The target is a dehydratase from Minwuia.

Target sequence: MGEDGRRFWEEIEVGEVHRHGPHRVTEDAIVRFAEQFDPQYFHLSREGGERGPFGKLSASGWHSCSIAMRLMVDGMLTTMVSQGAPGVKSVRWLKPTFVDDELTLVTEIAGKFPSKSRADIGFCHAKHRLEDQDGAAKMVMENNFMIGRRPA

Starting minibinder sequence: SSFEFDLLESIDDLEIKIDGDFEELYSGGVKLYLKNGKIYVAMSNDDFSAIFSFDLEDYDGDFDSEDIKEILKEAIEDAEWALEQDEFLKR

Folding the sequences together gives this model.
């Protein structure tokens, strides 16, 4: 364990489950994200959503990824010696996210391996599920992230 | 990746026995553990090791040798991807 109470890679165990939330999805947040990053008509207004594929204003799938990232930081990565992440294996958007949904991120540490290239880095393989208030998975993500190792 | 790719091509002939919550199996640097409703896949070669876990509940309660082969293939793909990411740290 580090001096600030953050865990090094060696202290993280495969099988850990981290849960953080809820995050309530507001109409204003949906529209603001869409205006910047995904301005499709069904993300920009209630009227557009009503005409769209799901009959309601829905959040961009990329907005749900951003929410998951925030919940991951707040619920898990702040307790670790986080060193960033090299990529995402997969993202699947399983169900639309609507106004007033309450989202909780569930992260399982599903794998662990040391860096061969950097003695001060270890990798964690993680499976994430972004669940709504009814426990339905809205999005699943699988990625690797890097955690600092104990000094030699 | 030289670590696990050749192993994958031979794993279809691997006979795997699972007994109780924990069993260690080894074939070409791969070990399987069954513990607490999860399957752990531990892989190693000269300088590399990795552990991945999979939930048994994802397999509808009926777990057989084909499920084990699929888990091993997925774990090896994850290990190969990990090795690719590690290469980007060489600077």

All structures and binding effects described here are model predictions, and experiments might show otherwise.

## Variant 1

In the binder's second helix, Trp81 was changed to Gln, Gln85 to Ser and Leu89 to Met. The original residues covered a target patch including Pro86, Lys89, Phe123 and Asn144. Predicted binding was lower, so the starting design remained the parent sequence. No reliable pose emerged; shrinking two side chains may have buried less surface.

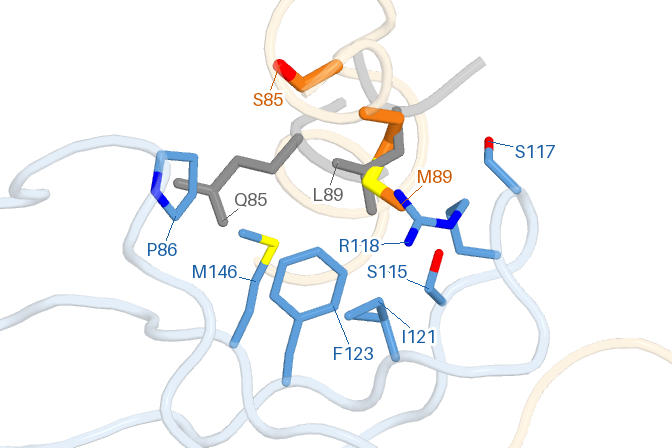
Leu89 to Met and Gln85 to Ser near target Pro86, Phe123 and Met146, with old side chains gray, new ones orange and target residues blue. In every panel, a dashed line is a polar contact in that particular model; the text goes by what most predictions agree on, which may be fewer bonds.

## Variant 2

Phe48, which lay against target Phe113, became Thr, and Glu74, salt-bridged to target Lys89, became Tyr. Set against the parent sequence, this variant was a weaker predicted binder. Its placement was uncertain, but losing either the ring or the acid could have hurt.

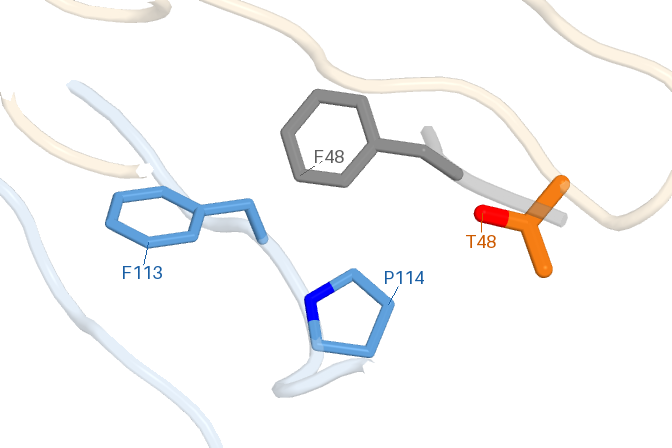
Phe48 to Thr, overlaid on the parent pose, near target Phe113 and Pro114.

## Variant 3

Phe52 to Val replaced a ring touching target Phe113 and His125, while Lys90 to His altered a contact with target Ser117. The pair made the design a poorer binder in the model. No clear pose was found, though valine may be too short to fill the ring's space.

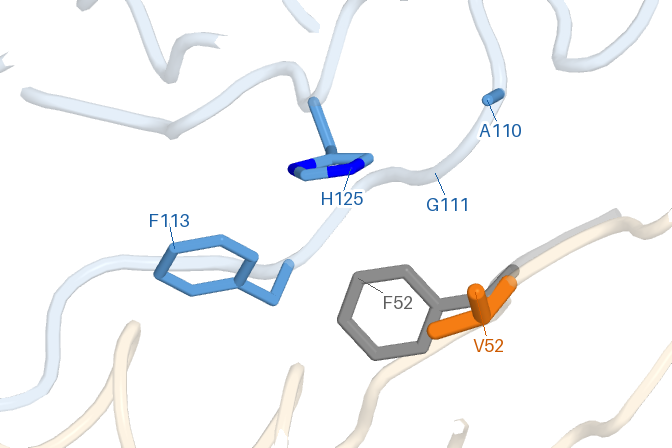
Phe52 to Val near target Phe113 and His125.

## Variant 4

Phe54 to Met, Glu74 to Arg and Lys90 to Tyr changed residues that, respectively, grazed target Lys127, paired with target Lys89 and touched target Ser117. Computed binding fell. The geometry was unresolved, but arginine might have repelled the target's lysines.

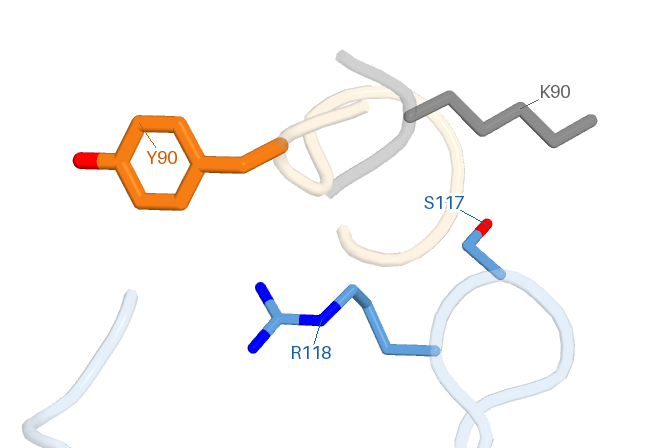
Lys90 to Tyr, overlaid on the parent pose, near target Ser117 and Arg118.

## Variant 5

Ile51 became Leu, Asp86 became Tyr and Leu89 became Ala. Ile51 had bonded to the backbone of target Lys112, Asp86 to the target's Ser115–Ser117 loop, and Leu89 had rested on target Phe123 and Met146. The variant was predicted to bind more weakly and could not be placed reliably. Lost loop hydrogen bonds and reduced hydrophobic packing were both plausible causes.

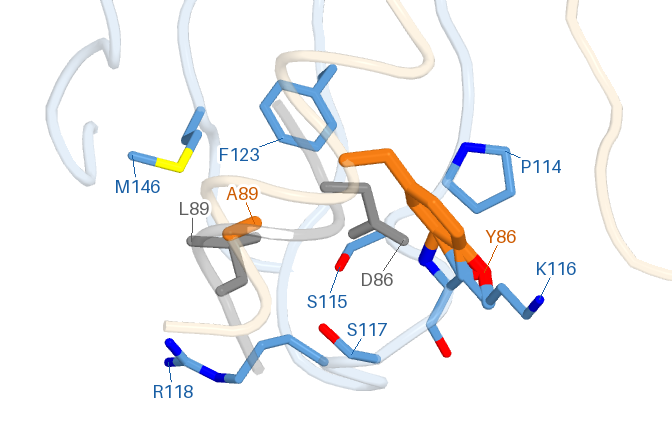
Asp86 to Tyr and Leu89 to Ala near target Ser115, Ser117, Phe123 and Met146.

## Variant 6

Glu74 to Lys and Asp86 to Asn removed the acids facing target Lys89 and the serine loop. Relative to the parent sequence, this gave a poorer predicted binder. No dependable structure resulted, but the charge shift probably suited this lysine-rich surface badly.

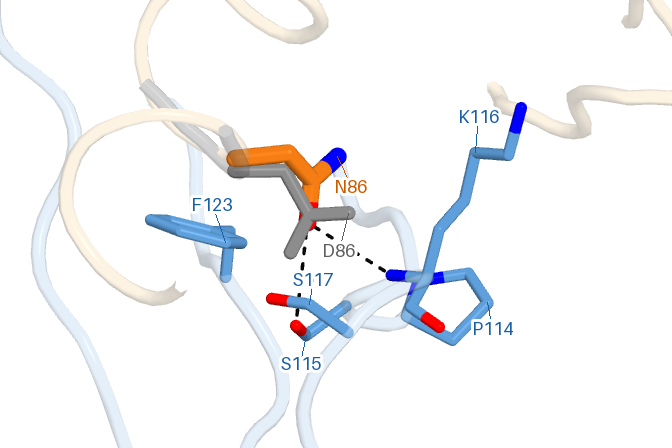
Asp86 to Asn near target Ser115, Lys116 and Ser117.

## Variant 7

Gln85, which touched target Pro86 and hydrogen-bonded to target Asn144, became Asn, while Phe88, with no stable target contact, became Leu. Predicted binding was higher, and both substitutions were kept. Asn85 retained the hydrogen bond and added contact with target Phe123; Trp81 gained target His125, while Asp47 loosened from target Lys116. The shorter amide may have seated the helix better, although Leu88 could also have contributed.

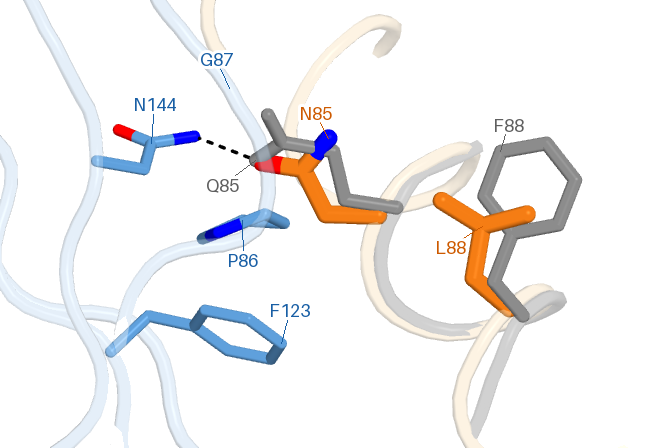
Gln85 to Asn and Phe88 to Leu with target Pro86, Phe123 and Asn144.

## Variant 8

Along the binder's fourth strand, Ala50 became Gly, Ser53 became Ala and Asp55 became His. Ala50 had touched target Phe113, Ser53 had paired with the backbone of target Ala110, and Asp55 had sat near target Glu108. This variant was a stronger predicted binder and became the parent sequence.

His55 hydrogen-bonded to target Glu108, Ala53 preserved the backbone pairing, and Gly50 made only glancing contact. Elsewhere, Lys38, Asp46 and Glu74 gained bonds to target Gly15, Lys116 and Lys127, respectively. Exchanging repulsion between two acids for a hydrogen bond was a likely benefit, though it was not tested alone.

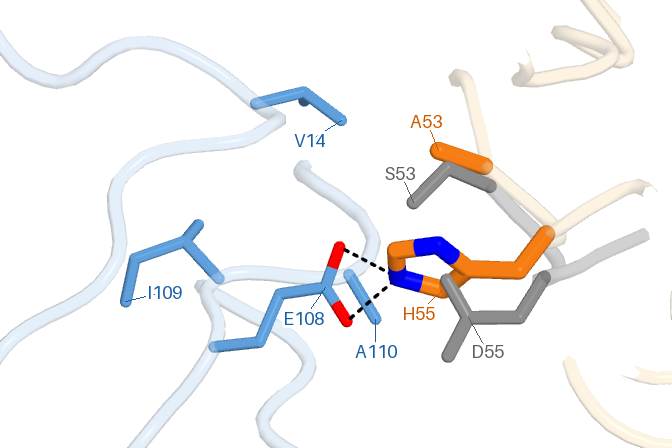
Ser53 to Ala and Asp55 to His near target Glu108 and Ala110.

## Variant 9

Asp47, which brushed target Lys116, became Ala, and Phe48, on target Phe113, became Arg. These substitutions made the design a far poorer predicted binder, with no settled pose. Losing an aromatic contact and shifting toward positive charge near a lysine may both have mattered.

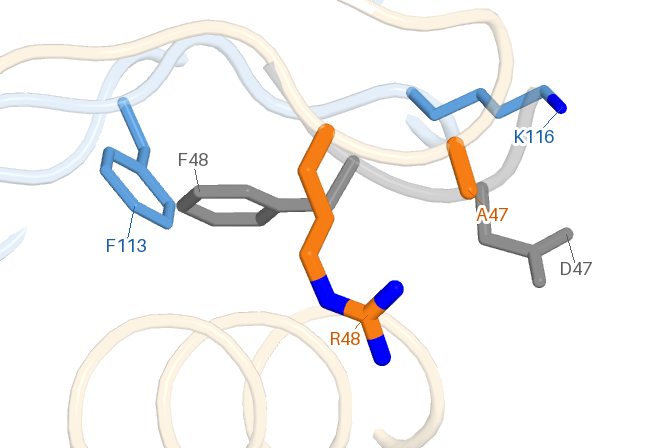
Phe48 to Arg and Asp47 to Ala near target Phe113 and Lys116.

## Variant 10

Ser49 to Tyr enlarged a residue skimming target Phe113 and Pro114, and Phe52 to Met replaced the ring against target Phe113 and His125. Modelled binding was much lower. Met52 kept both partners and some new packing appeared, but Lys38 lost its salt bridge to target Glu108 and Asp46 its bond to target Lys116. A flexible chain may replace a flat ring poorly, although Tyr49 could share the blame.

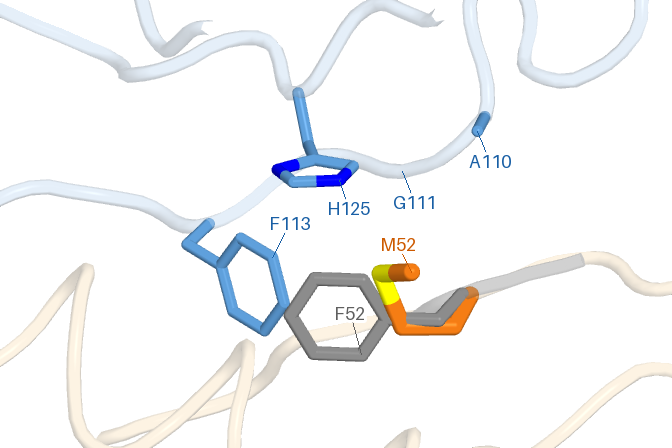
Phe52 to Met near target Ala110, Phe113 and His125.

## Variant 11

Phe48, the partner of target Phe113, became Tyr, and His55, bonded to target Glu108, became Phe. The variant was predicted to be a much weaker binder than the parent sequence. Its pose was uncertain, but phenylalanine cannot replace histidine's hydrogen bond, which suggested one cause.

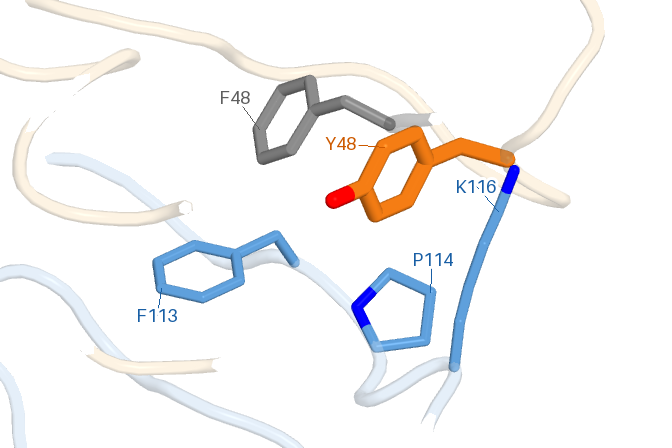
Phe48 to Tyr, overlaid on the parent pose, near target Phe113 and Lys116.

## Variant 12

Asp47 to Arg, Asp78 to Glu and Ala82 to Glu altered, respectively, a light contact with target Lys116, a salt bridge to target Lys89 and packing against target Phe113. Together they made a far poorer computed binder. Glu78 and Glu82 added hydrogen bonds to target His125 and Asn144, but Phe52 lost target His125 and Glu74 lost target Lys127. Burying a charge beside target Phe113 may have cost more than the new bonds repaid.

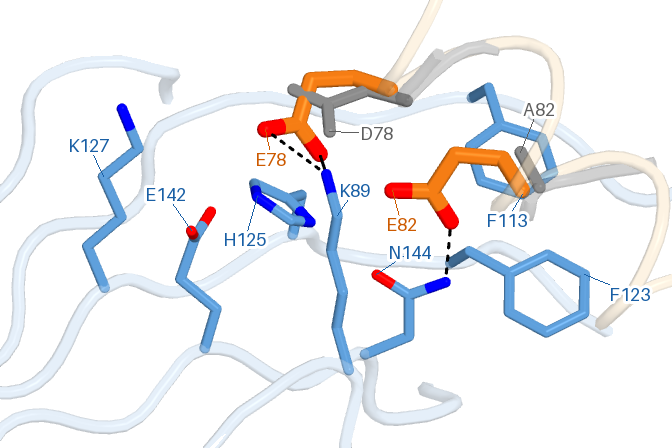
Asp78 to Glu and Ala82 to Glu near target Lys89, Phe113, His125 and Asn144.

## Variant 13

Lys38 became Gln, Phe48 became Ile and Asp86 became Glu. Their target partners had included Glu108, Phe113 and the serine loop, respectively. Predicted binding dropped sharply, and no trustworthy pose remained. Glutamate may have been too long for the loop's hydrogen bonds, but a charge and a ring were also removed.

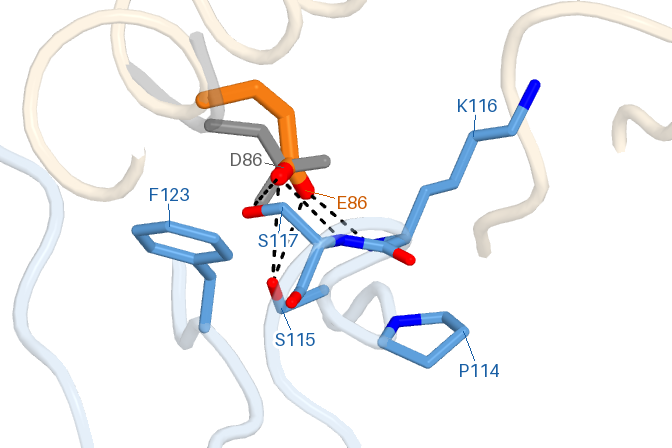
Asp86 to Glu near target Ser115, Lys116 and Ser117.

## Variant 14

Phe52 to Ala, Glu74 to Tyr and Trp81 to Arg replaced two rings touching target His125 and the acid paired with target Lys127. This variant was a far weaker binder in the model and could not be positioned with confidence. Lost aromatic packing and an arginine near target Lys89 were likely liabilities.

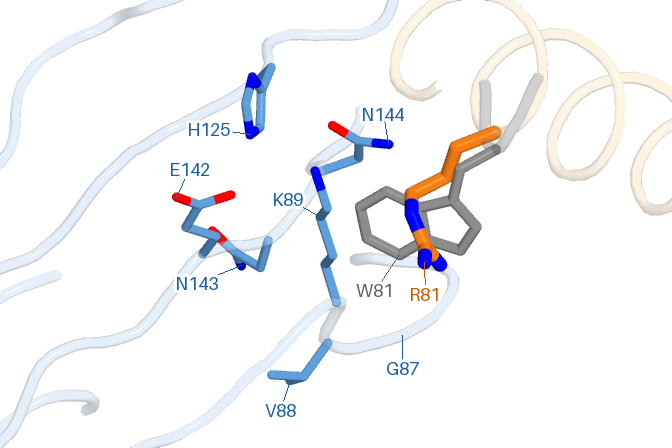
Trp81 to Arg near target Lys89, His125 and Asn144.

## Variant 15

Phe48, against target Phe113, again became Tyr, now alongside Ile51 to Phe at the backbone pairing with target Lys112. The substitutions made the design a poorer predicted binder. Both interactions survived and Phe51 also reached target Val14, so the contacts did not explain the decline.

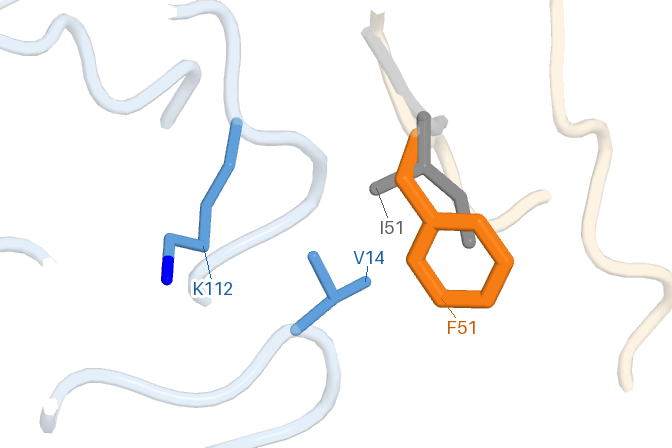
Ile51 to Phe near target Val14 and Lys112.

## Variant 16

Met43 became Phe, Ser44 became Asp and Asp46 became Glu. Only Asp46 had a steady target contact, a backbone hydrogen bond to target Lys116. Computed binding rose, and all three entered the parent sequence. Glu46 kept that bond, while Lys38 lost target Gly15 and Glu74 lost target Lys127. These contacts left the gain unexplained; an effect on the binder's own fold was possible.

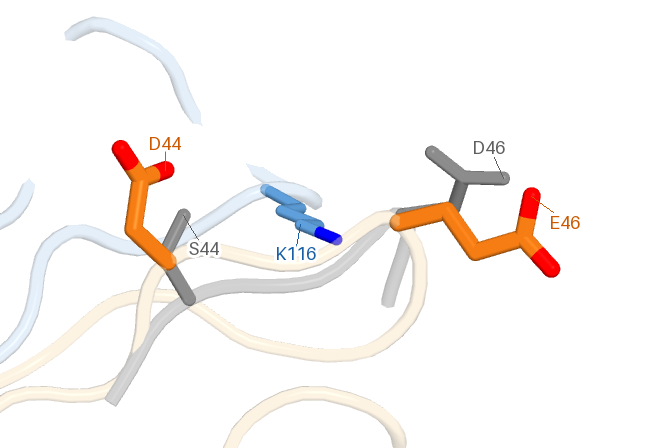
Asp46 to Glu and Ser44 to Asp with target Lys116.

## Variant 17

Leu89, nestled among target Arg118, Ile121, Phe123 and Met146, became Tyr, and Lys90, on target Ser117, became His. Against the parent sequence, the variant was a weaker predicted binder. Tyr89 retained only target Met146, and Asp86 lost a bond to the backbone of target Ser117, although Glu74 regained its salt bridge. Tyrosine probably fitted leucine's hollow poorly, but His90 could not be ruled out.

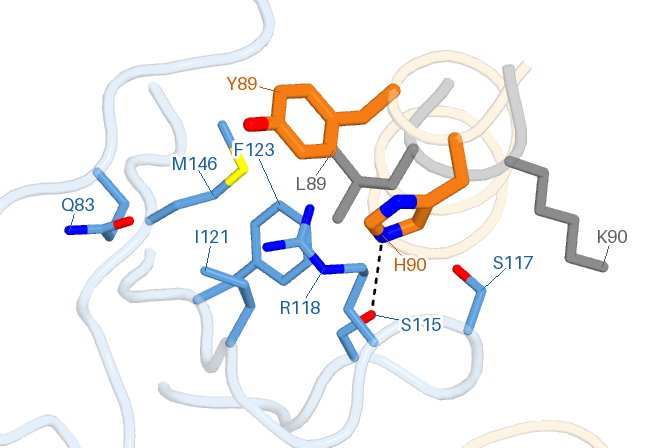
Leu89 to Tyr and Lys90 to His near target Ser117, Arg118, Phe123 and Met146.

## Variant 18

Glu4, which had no lasting target contact, became Leu, and Trp81, spread over target residues including Val88, Lys89, His125 and Asn144, became Tyr. The pair made the design a better predicted binder and was retained. Tyr81 packed against only target Lys89 and Asn144 but hydrogen-bonded to that lysine's backbone, and Glu74 again paired with target Lys127. The added polar bonds may have outweighed the lost packing, though Leu4 might have helped indirectly.

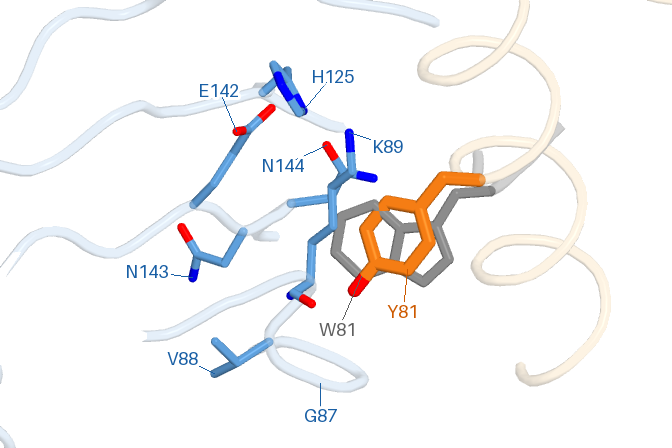
Trp81 to Tyr near target Lys89, His125 and Asn144.

## The resulting design

Variant 18 was the best overall, with far better predicted binding than the start. It combined the substitutions of variants 7, 8, 16 and 18.

Final sequence: SSFLFDLLESIDDLEIKIDGDFEELYSGGVKLYLKNGKIYVAFDNEDFSGIFAFHLEDYDGDFDSEDIKEILKEAIEDAEYALENDELLKR

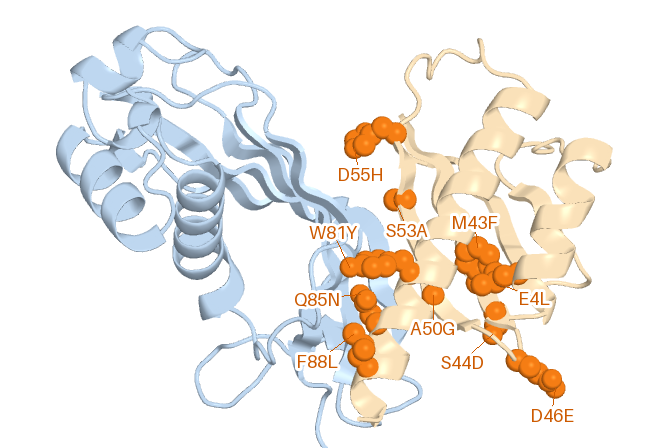
The final complex, with the target pale blue, the binder pale orange and side chains that differ from the start as orange spheres.

The predictions favor a binder that pairs its fourth strand with the backbone of target Ala110 and Lys112 and lays a helix alongside. Because substitutions always came in groups, individual preferences remain inferences. On the strand, they point to phenylalanines at 48 and 52 against target Phe113, and a hydrogen-bond donor such as His55 joining Lys38 at target Glu108. On the helix, they point to acids at 74 and 78 for target Lys127 and Lys89, a hydrogen-bonding ring at 81, a small residue at 82 and a short amide at 85. Asp86 suits the target's serine loop, and Leu89 the hydrophobic patch at target Phe123 and Met146.

The predictions disfavor removing the interface rings, placing positive charge near the target's lysines, putting an acid against target Phe113, and changing the shape of binder residues 86 or 89.